Researcher: Which surface of the target does this binder cover? The target is the small ribosomal subunit protein uS15 from a bacterium, and the binder is a 77-residue minibinder.
Target sequence: MLKKEEKEQIIKLAQMHEKDTGSSGVQFLLLTAKINSLEDHVKKHKKDKQTQRTLLKLYAKRRKLRKYLIENYPEIYTKIRELL
Starting binder sequence: SEEEEIEIEIIELEQELRALLIMLKSALEAYEEAKKSGNDEESRKKAKQYKKWISKLMRNASETIKEIEELKKELSS

A model of the two together, with the target as the first chain:
Amino acid sequence: MLKKEEKEQIIKLAQMHEKDTGSSGVQFLLLTAKINSLEDHVKKHKKDKQTQRTLLKLYAKRRKLRKYLIENYPEIYTKIRELL
Amino acid sequence: SEEEEIEIEIIELEQELRALLIMLKSALEAYEEAKKSGNDEESRKKAKQYKKWISKLMRNASETIKEIEELKKELSS
């Protein structure tokens, strides 16, 4: 899970680029936190196939979002990677 | 820096690969257990389901490995 301070920093970064609610940068960070949580879950619950399916979908979603950020908002992507 | 971003992306993808390999190991064990349980319809159905899931996990792992190698080439050039 991302810390509260880290989430607030990310929200401010997205607002600096005048994005609507749910900006791509914030979405990427929330998605990363969800993925990390599910990765910890599948290590402990190795037969939970439904969670494994969800994790694969989130991996694909994060790849698409990463490409979008790199192509369209490289400054936001750089800041995200500095926080992570 | 751009190099630091690529390094972090590689680390992230390596974490994905580790999770995929854990899931793959578990699926392979479940597949072998289903095969040992016999040849009744339920056991054959489970084995077939795990075989399909193993194929999906292997495809995802292969794509992830390819992405990691492409990023490492970028880092070296």

Modeller: It covers a mostly helical face that is crowded with positive charge. The target's Arg62, Arg63, Arg66 and Arg81 line one stretch, and its Lys43, Lys46, Lys47 and Lys49 line another. Between and beside them sit greasier target residues: Leu55, Leu56, Tyr59 and Tyr77. The binder lays two helices across this. On helix 1, Glu5, Glu9, Glu12 and Glu16 face the arginines and Tyr77, while Ile22, Met23 and Ser26 reach Lys43, Gln52 and Lys46. On helix 2, Trp53 lies over Lys49, Gln52, Arg53 and Leu56, and Glu67 pairs with Arg63. Structures and binding outcomes alike are computed here, and only experiments could confirm them.

Researcher: The starting design is the first template. Take the mutant with glutamine in place of Glu12, isoleucine in place of Ala19 and phenylalanine in place of Ile22, all on helix 1. In which direction does it push predicted binding?

Modeller: Nowhere; it stays about level, and the template is kept. Glu12 forms salt bridges with the target's Arg62, Arg66 and Arg81, whereas Gln12 keeps only a hydrogen bond to Arg66. Ile19 now rests on Glu39, and Phe22 spreads over Lys43 and Lys46. Glu5 also picks up a salt bridge with Arg81. The added contacts may offset the lost charge pairing.

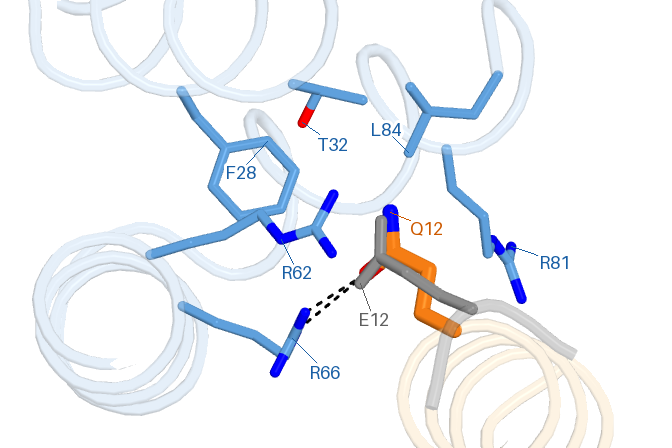
Glutamine in place of Glu12, near the target's Arg62, Arg66 and Arg81; the old side chain is gray, the new one orange and the target's residues blue. In every panel, a dashed line is a polar contact in that particular model; the discussion ignores those that don't recur across predictions.

Researcher: Next is tyrosine in place of Leu13, leucine in place of Met23 and arginine in place of Ser26. If you can, please tell me: does this mutant become less sticky toward the target?

Modeller: Yes, far less sticky by prediction, so the template stands. Tyr13 actually gains contact with the target's Arg63 and Arg66, and Leu23 still covers Gln52. Ser26 had a hydrogen bond to the backbone of Lys46. Arg26 bonds instead to the backbone of Val42 and Lys43, but it brings a positive charge close to Lys46. That repulsion is a plausible reason for the drop, though the three mutations are not separated.

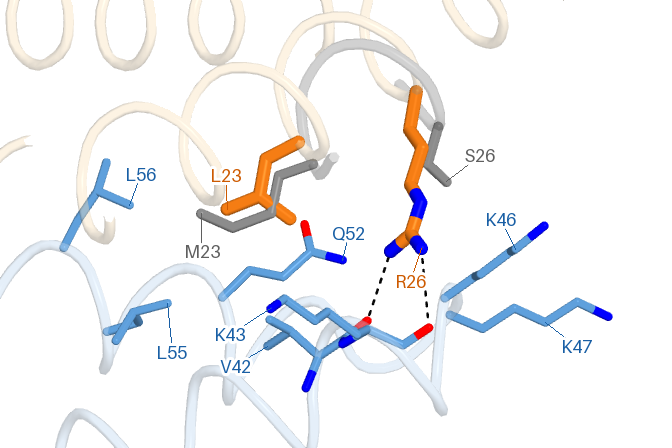
Arginine in place of Ser26 and leucine in place of Met23, near the target's Val42, Lys43, Lys46 and Gln52.

Researcher: Now lysine in place of Glu12, alanine in place of Met23 and aspartate in place of Glu67, the last on helix 2. Is predicted binding better after these, or not?

Modeller: Not. It's far worse, and the template is unchanged. The model finds no bound arrangement it trusts, so the new contacts can't be read. In the template, Glu12 pairs with three target arginines, Met23 covers Gln52 and Glu67 pairs with Arg63. A lysine at position 12 would put positive charge against positive charge, which probably hurts, but its companions may contribute.

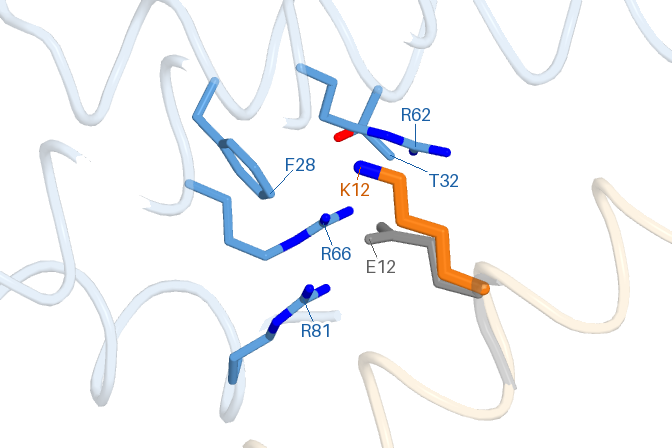
Lysine in place of Glu12, laid onto the earlier design's pose, near the target's Arg62, Arg66 and Arg81.

Researcher: The next mutant has aspartate in place of Glu5, isoleucine in place of Glu9 and glutamate in place of Gln49. Tag its predicted binding with one of: better, worse, tie.

Modeller: Better. All three mutations are carried forward into a new template. Asp5 gives up Glu5's hydrogen bond to the target's Thr78 but makes a salt bridge with Arg81, and the binder's Glu4 now pairs with Arg81 too. Ile9 still lies against Arg66, without Glu9's hydrogen bond to Tyr77. Glu49 only grazes Lys49, as Gln49 did. Meanwhile Glu12 keeps its salt bridge with Arg66 but loses those with Arg62 and Arg81. With gains and losses so mixed, the contacts don't show which mutation helps.

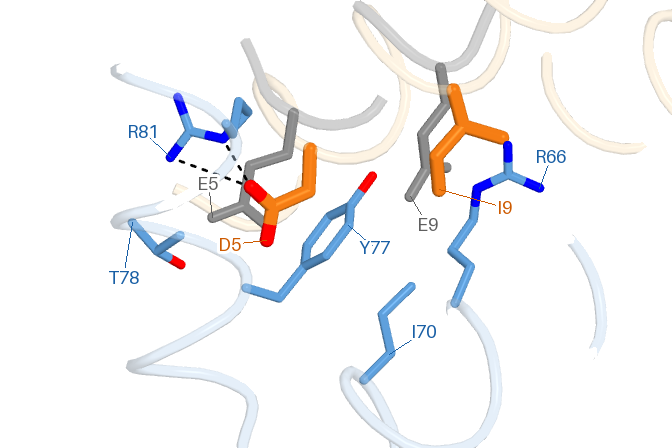
Aspartate in place of Glu5 and isoleucine in place of Glu9, near the target's Arg66, Tyr77, Thr78 and Arg81.

Researcher: On that template, put arginine in place of Glu12, phenylalanine in place of Tyr50 and glutamine in place of Glu67. In which direction does predicted binding go?

Modeller: Downward, and by a lot; the template holds. Again no reliable bound pose emerges. Before the change, Glu12 pairs with the target's Arg66, Tyr50 rests on Lys49 and Glu67 pairs with Arg63. Arginine at position 12 would face other arginines, so charge repulsion is a likely contributor. Losing the negative charge at position 67 could add to it.

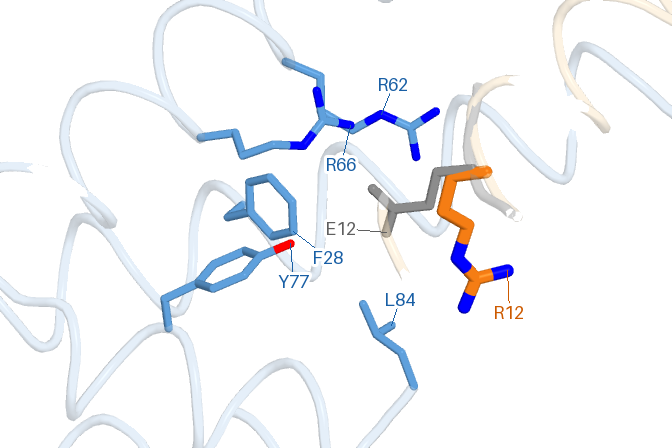
Arginine in place of Glu12, laid onto the earlier design's pose, near the target's Arg62, Arg66 and Tyr77.

Researcher: Try valine in place of Asp5, arginine in place of Gln15 and leucine in place of Tyr50. Does this mutant become less sticky toward the target, as predicted?

Modeller: No, about equally sticky, and the template stays. Val5 keeps contact with the target's Tyr77 but loses the salt bridge with Arg81. Arg15 finds something rare on this surface, negative charge: it pairs with Glu39 and Asp40 and hydrogen-bonds to Asn36. Leu50 touches Lys49 less than Tyr50 did. The new pairing at position 15 may make up for the one lost at position 5.

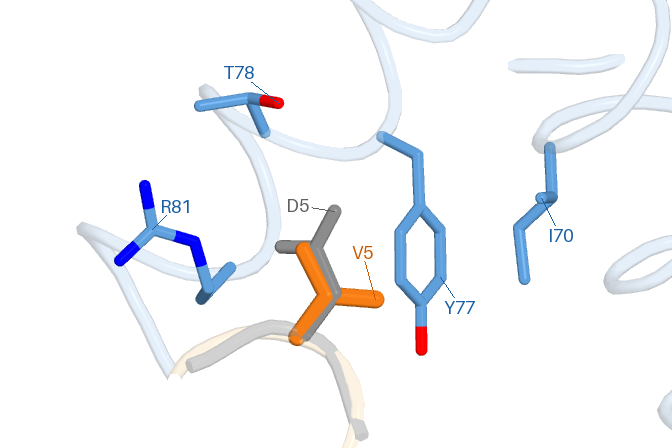
Valine in place of Asp5, near the target's Tyr77, Thr78 and Arg81.

Researcher: And serine in place of Asp5, aspartate in place of Ile9 and isoleucine in place of Asn60: is predicted binding better, or not?

Modeller: Not better; roughly unchanged, so the template remains. Ser5 still touches the target's Arg81 but has no charge to pair with it. Asp9 takes over that salt bridge and hydrogen-bonds to Tyr77, while Ile9's contact with Arg66 goes. Ile60 adds greasy contact with Leu56. The negative charge seems to have moved one turn along the helix rather than vanished, which fits a level result.

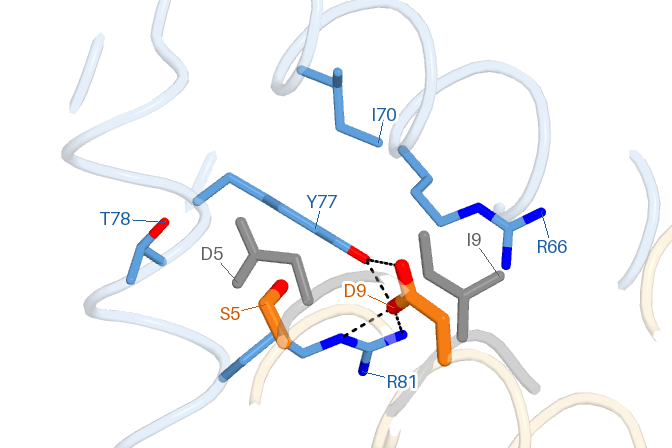
Serine in place of Asp5 and aspartate in place of Ile9, near the target's Arg66, Tyr77, Thr78 and Arg81.

Researcher: What about glutamate in place of Asp5, aspartate in place of Glu33 and tryptophan in place of Tyr50? Tag the predicted binding: better, worse or tie.

Modeller: Tie, near enough, and the template is kept. Glu5 regains the hydrogen bond to the target's Thr78 but loses the salt bridge with Arg81, and Glu4 loses its own pairing there. Asp33 gains a salt bridge with Lys47, and Trp50 covers both Lys47 and Lys49. Gains at the lysine end may balance losses at the Arg81 end.

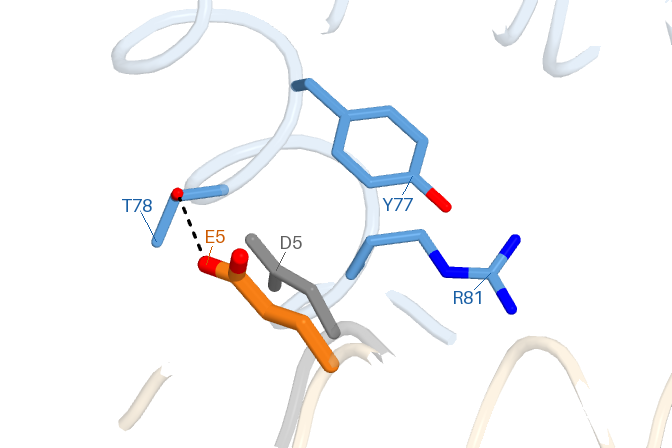
Glutamate in place of Asp5, near the target's Tyr77, Thr78 and Arg81.

Researcher: Consider leucine in place of Asp5, aspartate in place of Glu49 and glycine in place of Leu57. In which direction does this push predicted binding?

Modeller: Sharply downward, and the template is untouched. The model doesn't settle on a dependable complex. Asp5 had its salt bridge with the target's Arg81, Glu49 sat at the edge of Lys49, and Leu57 rested on Leu56. Glycine removes that whole greasy side chain and tends to loosen a helix, so it is a reasonable suspect, but nothing here isolates it.

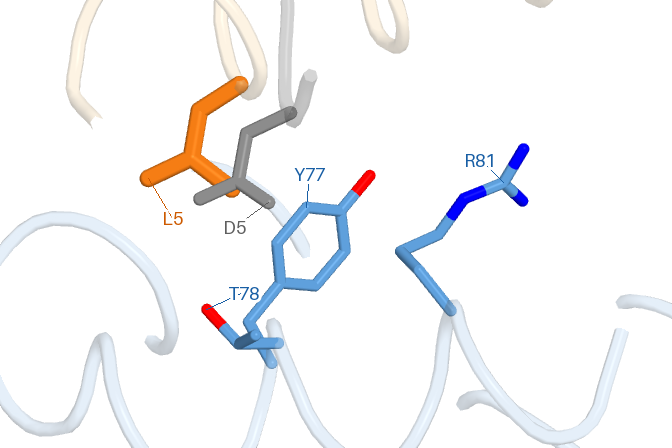
Leucine in place of Asp5, near the target's Tyr77, Thr78 and Arg81.

Researcher: Now tyrosine in place of Glu4, tyrosine in place of Glu16 and aspartate in place of Met23. Is the mutant less sticky toward the target in the predictions?

Modeller: Yes, far less sticky, so the template carries on. No trustworthy pose comes out. In the template Glu4 pairs with the target's Arg81, Glu16 pairs with Arg62 and Arg63 while lying against Tyr59, and Met23 covers Gln52. Two tyrosines remove two negative charges from an arginine-rich area, which probably costs binding, though Asp23 may matter as well.

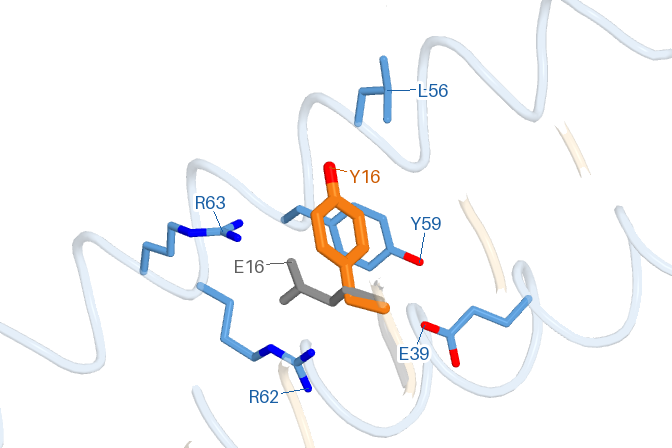
Tyrosine in place of Glu16, laid onto the earlier design's pose, near the target's Tyr59, Arg62 and Arg63.

Researcher: Take proline in place of Glu16, arginine in place of Lys48 and alanine in place of Glu67. Is predicted binding better, or not?

Modeller: Not. It's much worse, and the template stays. The complex again can't be placed with confidence. Lys48 has no steady contact with the target, so its swap looks the least suspicious. Glu16 and Glu67 both pair with target arginines, and both charges go. Proline also tends to break a helix, so the damage may reach beyond one side chain.

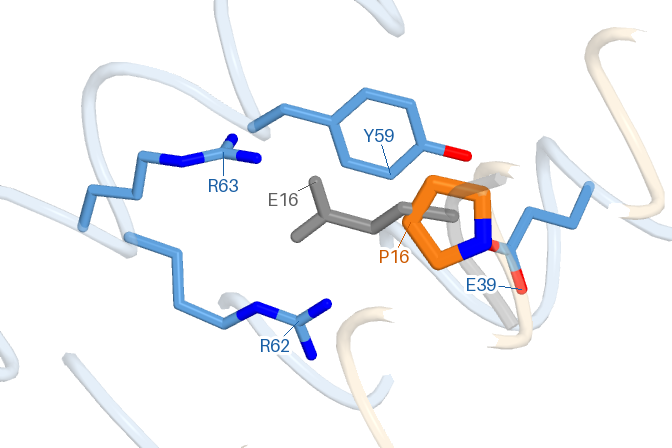
Proline in place of Glu16, laid onto the earlier design's pose, near the target's Tyr59, Arg62 and Arg63.

Researcher: Next, glutamate in place of Gln15, alanine in place of Ser26 and glycine in place of Glu67. Tag it: better, worse or tie?

Modeller: Worse, by a wide margin in the predictions, and the template is retained. The binder shifts on the target. Glu15 only brushes Glu39 and Tyr59. Ala26 still touches Lys46 but can't make Ser26's hydrogen bond to its backbone. Gly67 has no steady contact, so the salt bridge with Arg63 is gone. That lost charge pairing fits the fall, but the three mutations are not separated.

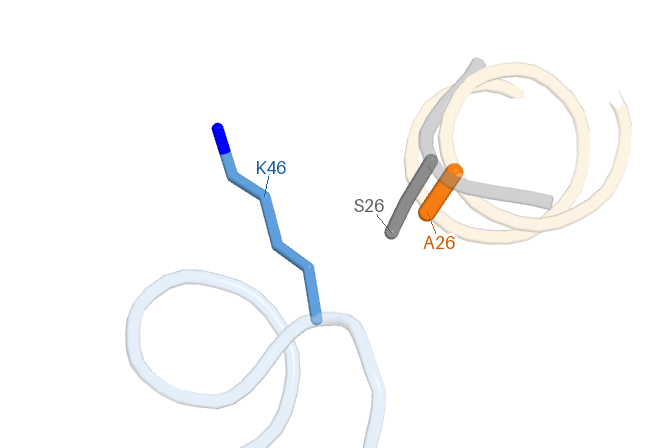
Alanine in place of Ser26, near the target's Lys46.

Researcher: Now aspartate in place of Glu12, arginine in place of Gln15 and methionine in place of Glu16. In which direction does predicted binding move?

Modeller: Downward, by a large step; the template is unchanged. Asp12 keeps the salt bridge with the target's Arg66 but loses contact with Arg62. Arg15 again pairs with Glu39 and Asp40, as it does in a mutant that ties, so it is not an obvious culprit. Met16 still lies on Tyr59 but cannot pair with Arg62 and Arg63. The missing charge at position 16 is the likeliest reason, though not a proven one.

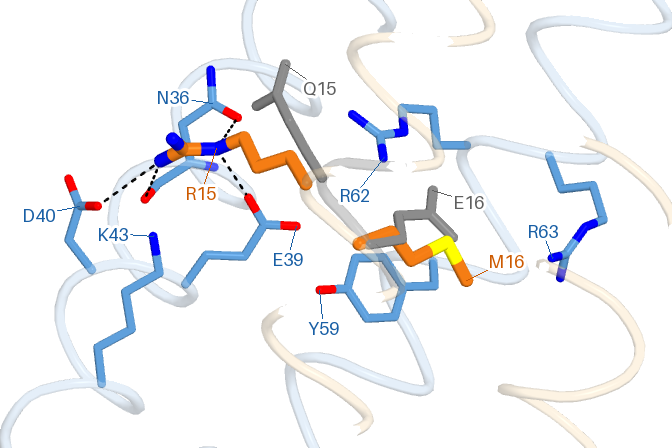
Arginine in place of Gln15 and methionine in place of Glu16, near the target's Asn36, Glu39, Asp40, Tyr59, Arg62 and Arg63.

Researcher: Try phenylalanine in place of Ile8, glutamine in place of Glu12 and glutamate in place of Asn60. Does this mutant become less sticky toward the target?

Modeller: No, it is predicted to become stickier. All three mutations enter the template. Ile8 touches only the target's Arg81, whereas Phe8 covers Tyr77, Arg81 and Leu84. Gln12 swaps the salt bridge with Arg66 for a hydrogen bond and still lies on Arg62. Glu60 only skims Leu56 and Arg63. The larger aromatic side chain at position 8 is a plausible source of the gain, but it isn't tested alone.

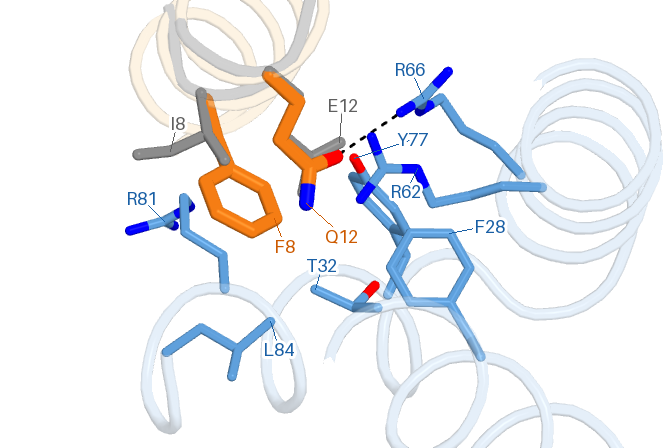
Phenylalanine in place of Ile8 and glutamine in place of Glu12, near the target's Arg62, Arg66, Tyr77, Arg81 and Leu84.

Researcher: On this new template, put arginine in place of Glu16, leucine in place of Ala19 and arginine in place of Glu67. Is predicted binding better, or not?

Modeller: Not. It's far worse, so the template stays. The model offers no bound pose worth reading. Glu16 and Glu67 pair with target arginines, and each is replaced by a positive side chain. Repulsion is the simplest explanation. Leu19 replaces an alanine that rests on Glu39, and its share is unknown.

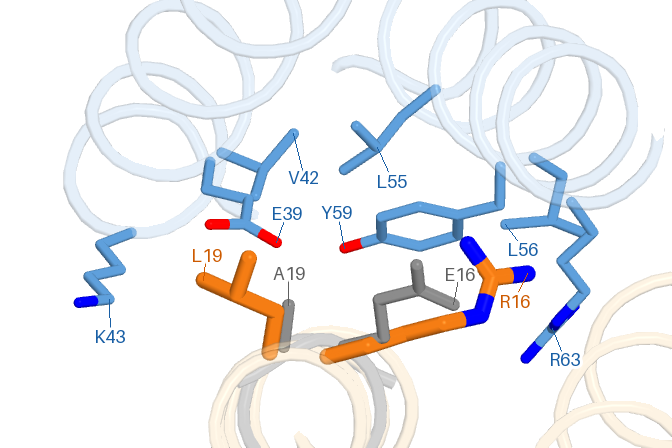
Arginine in place of Glu16 and leucine in place of Ala19, laid onto the earlier design's pose, near the target's Glu39, Lys43, Tyr59 and Arg63.

Researcher: What if tyrosine replaces Glu16, phenylalanine replaces Leu57 and tyrosine replaces Glu67? Better, worse or tie?

Modeller: Worse, and heavily so by prediction; the template survives. Once more the binder has no confident placement. Tyrosine is aromatic and could in principle lie near the target's Tyr59, but it lacks the charge that lets Glu16 pair with Arg62 and Arg63, and the same loss occurs at position 67. That probably matters, while Phe57's effect can't be told apart.

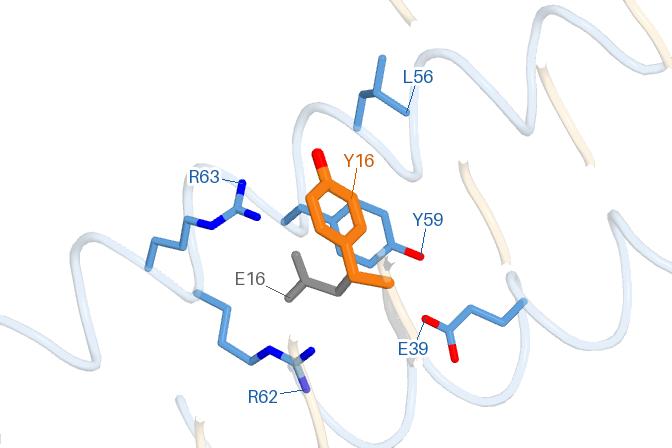
Tyrosine in place of Glu16, laid onto the earlier design's pose, near the target's Tyr59, Arg62 and Arg63.

Researcher: Now serine in place of Glu16, aspartate in place of Glu33 and alanine in place of Leu57. In which direction is binding expected to go?

Modeller: Strongly downward, leaving the template in place. Ser16 hydrogen-bonds to the target's Glu39 and Arg62 and still touches Tyr59, yet both salt bridges are lost. Asp33 loses Glu33's pairing with Lys47, and Ala57 barely meets Leu56. The whole pose shifts, and Glu4 lets go of Arg81. A polar side chain without charge seems a poor substitute at position 16, with the usual caution about companions.

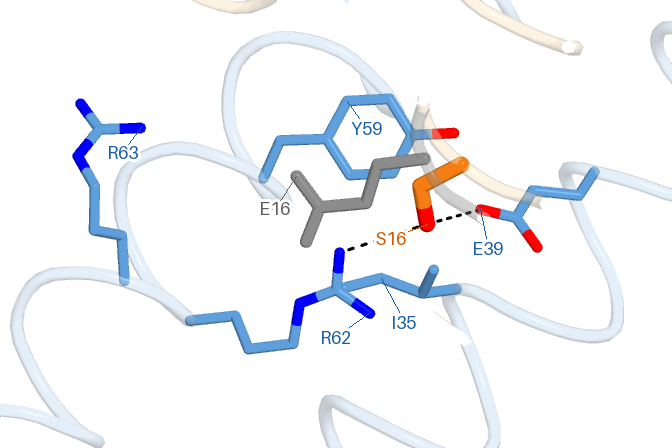
Serine in place of Glu16, near the target's Glu39, Tyr59, Arg62 and Arg63.

Researcher: Consider glutamate in place of Leu13, phenylalanine in place of Ala19 and aspartate in place of Glu49. Does the mutant become less sticky toward the target?

Modeller: No, about equally sticky in the predictions, and the template is kept. Glu13 gains a salt bridge with the target's Arg66, and Phe19 covers Lys43 as well as Glu39. Against that, the shorter Asp49 loses the salt bridge with Lys49, Ile22 leaves Lys43, and Thr64 drops its hydrogen bond to Arg63. These changes may cancel.

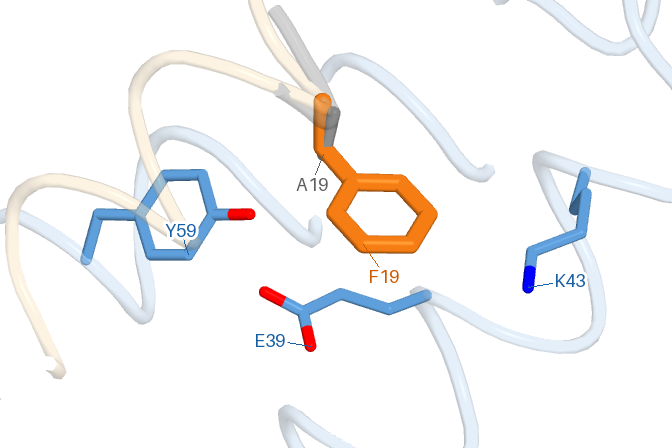
Phenylalanine in place of Ala19, near the target's Glu39, Lys43 and Tyr59.

Researcher: And methionine in place of Leu20, arginine in place of Gly38 and histidine in place of Trp53: is predicted binding better, or not?

Modeller: Not better; it is about the same, and the template stays. Met20 makes fuller contact with the target's Leu56 and Tyr59. Arg38, in the loop between the helices, touches nothing steadily, just like Gly38. His53 keeps Trp53's hydrogen bond to Gln52 and its contact with Lys49, but gives up Arg53 and Leu56. Met20's extra greasy contact may compensate for the smaller ring.

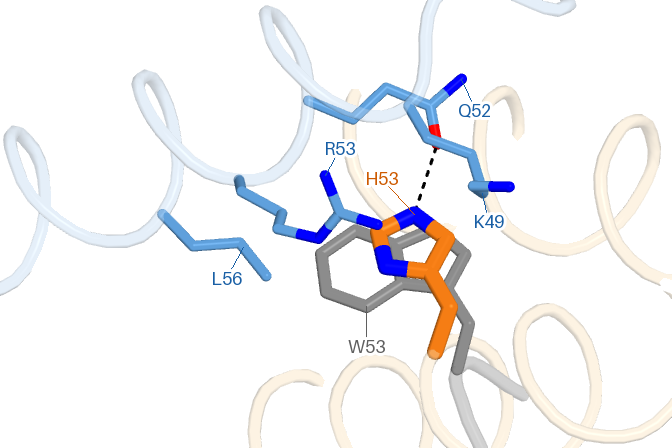
Histidine in place of Trp53, near the target's Lys49, Gln52, Arg53 and Leu56.

Researcher: Which design is the overall best, then?

Modeller: The current template, predicted to bind better than the starting design. It carries Asp5, Phe8, Ile9, Gln12, Glu49 and Glu60.
Final binder sequence: SEEEDIEFIIIQLEQELRALLIMLKSALEAYEEAKKSGNDEESRKKAKEYKKWISKLMREASETIKEIEELKKELSS

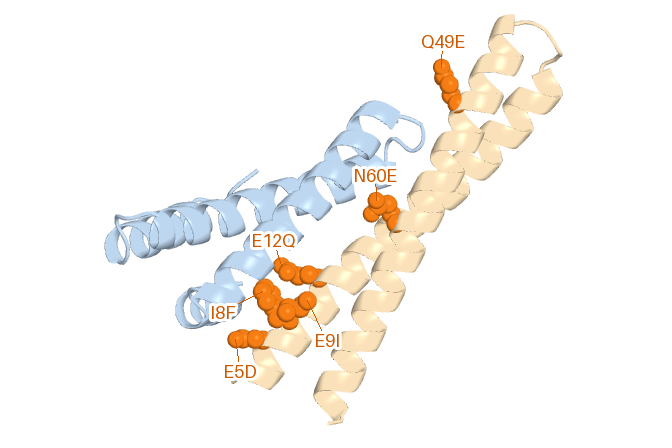
The whole final complex, with the target pale blue, the binder pale orange and the side chains that differ from the start shown as orange spheres.

Researcher: What does this target want from a binder?

Modeller: The predictions favor negative charge placed against its arginines. Glu16 is the clearest case: tyrosine, proline, methionine, arginine and serine there all come with large losses, though never alone. Glu67, facing Arg63, shows the same pattern with the same doubt. At position 12, glutamine is tolerated, while lysine and arginine appear only in failing mutants, so avoid positive charge there.

Near Tyr77, Arg81 and Leu84, a broad aromatic side chain at position 8 looks favorable. Position 5 is forgiving: aspartate, glutamate, serine and valine all appear in mutants that hold level or improve.

At the lysine end, keep Ser26 small and polar and Met23 greasy, since their replacements appear only in losing mutants, again with companions. Arginine at position 26 looks especially risky beside Lys46. Trp53 makes broad contact, yet histidine can stand in within a mutant that ties. Leu57 is best left alone, as every mutant changing it falls far. Positive charge has one plausible home, position 15, where arginine can reach Glu39 and Asp40.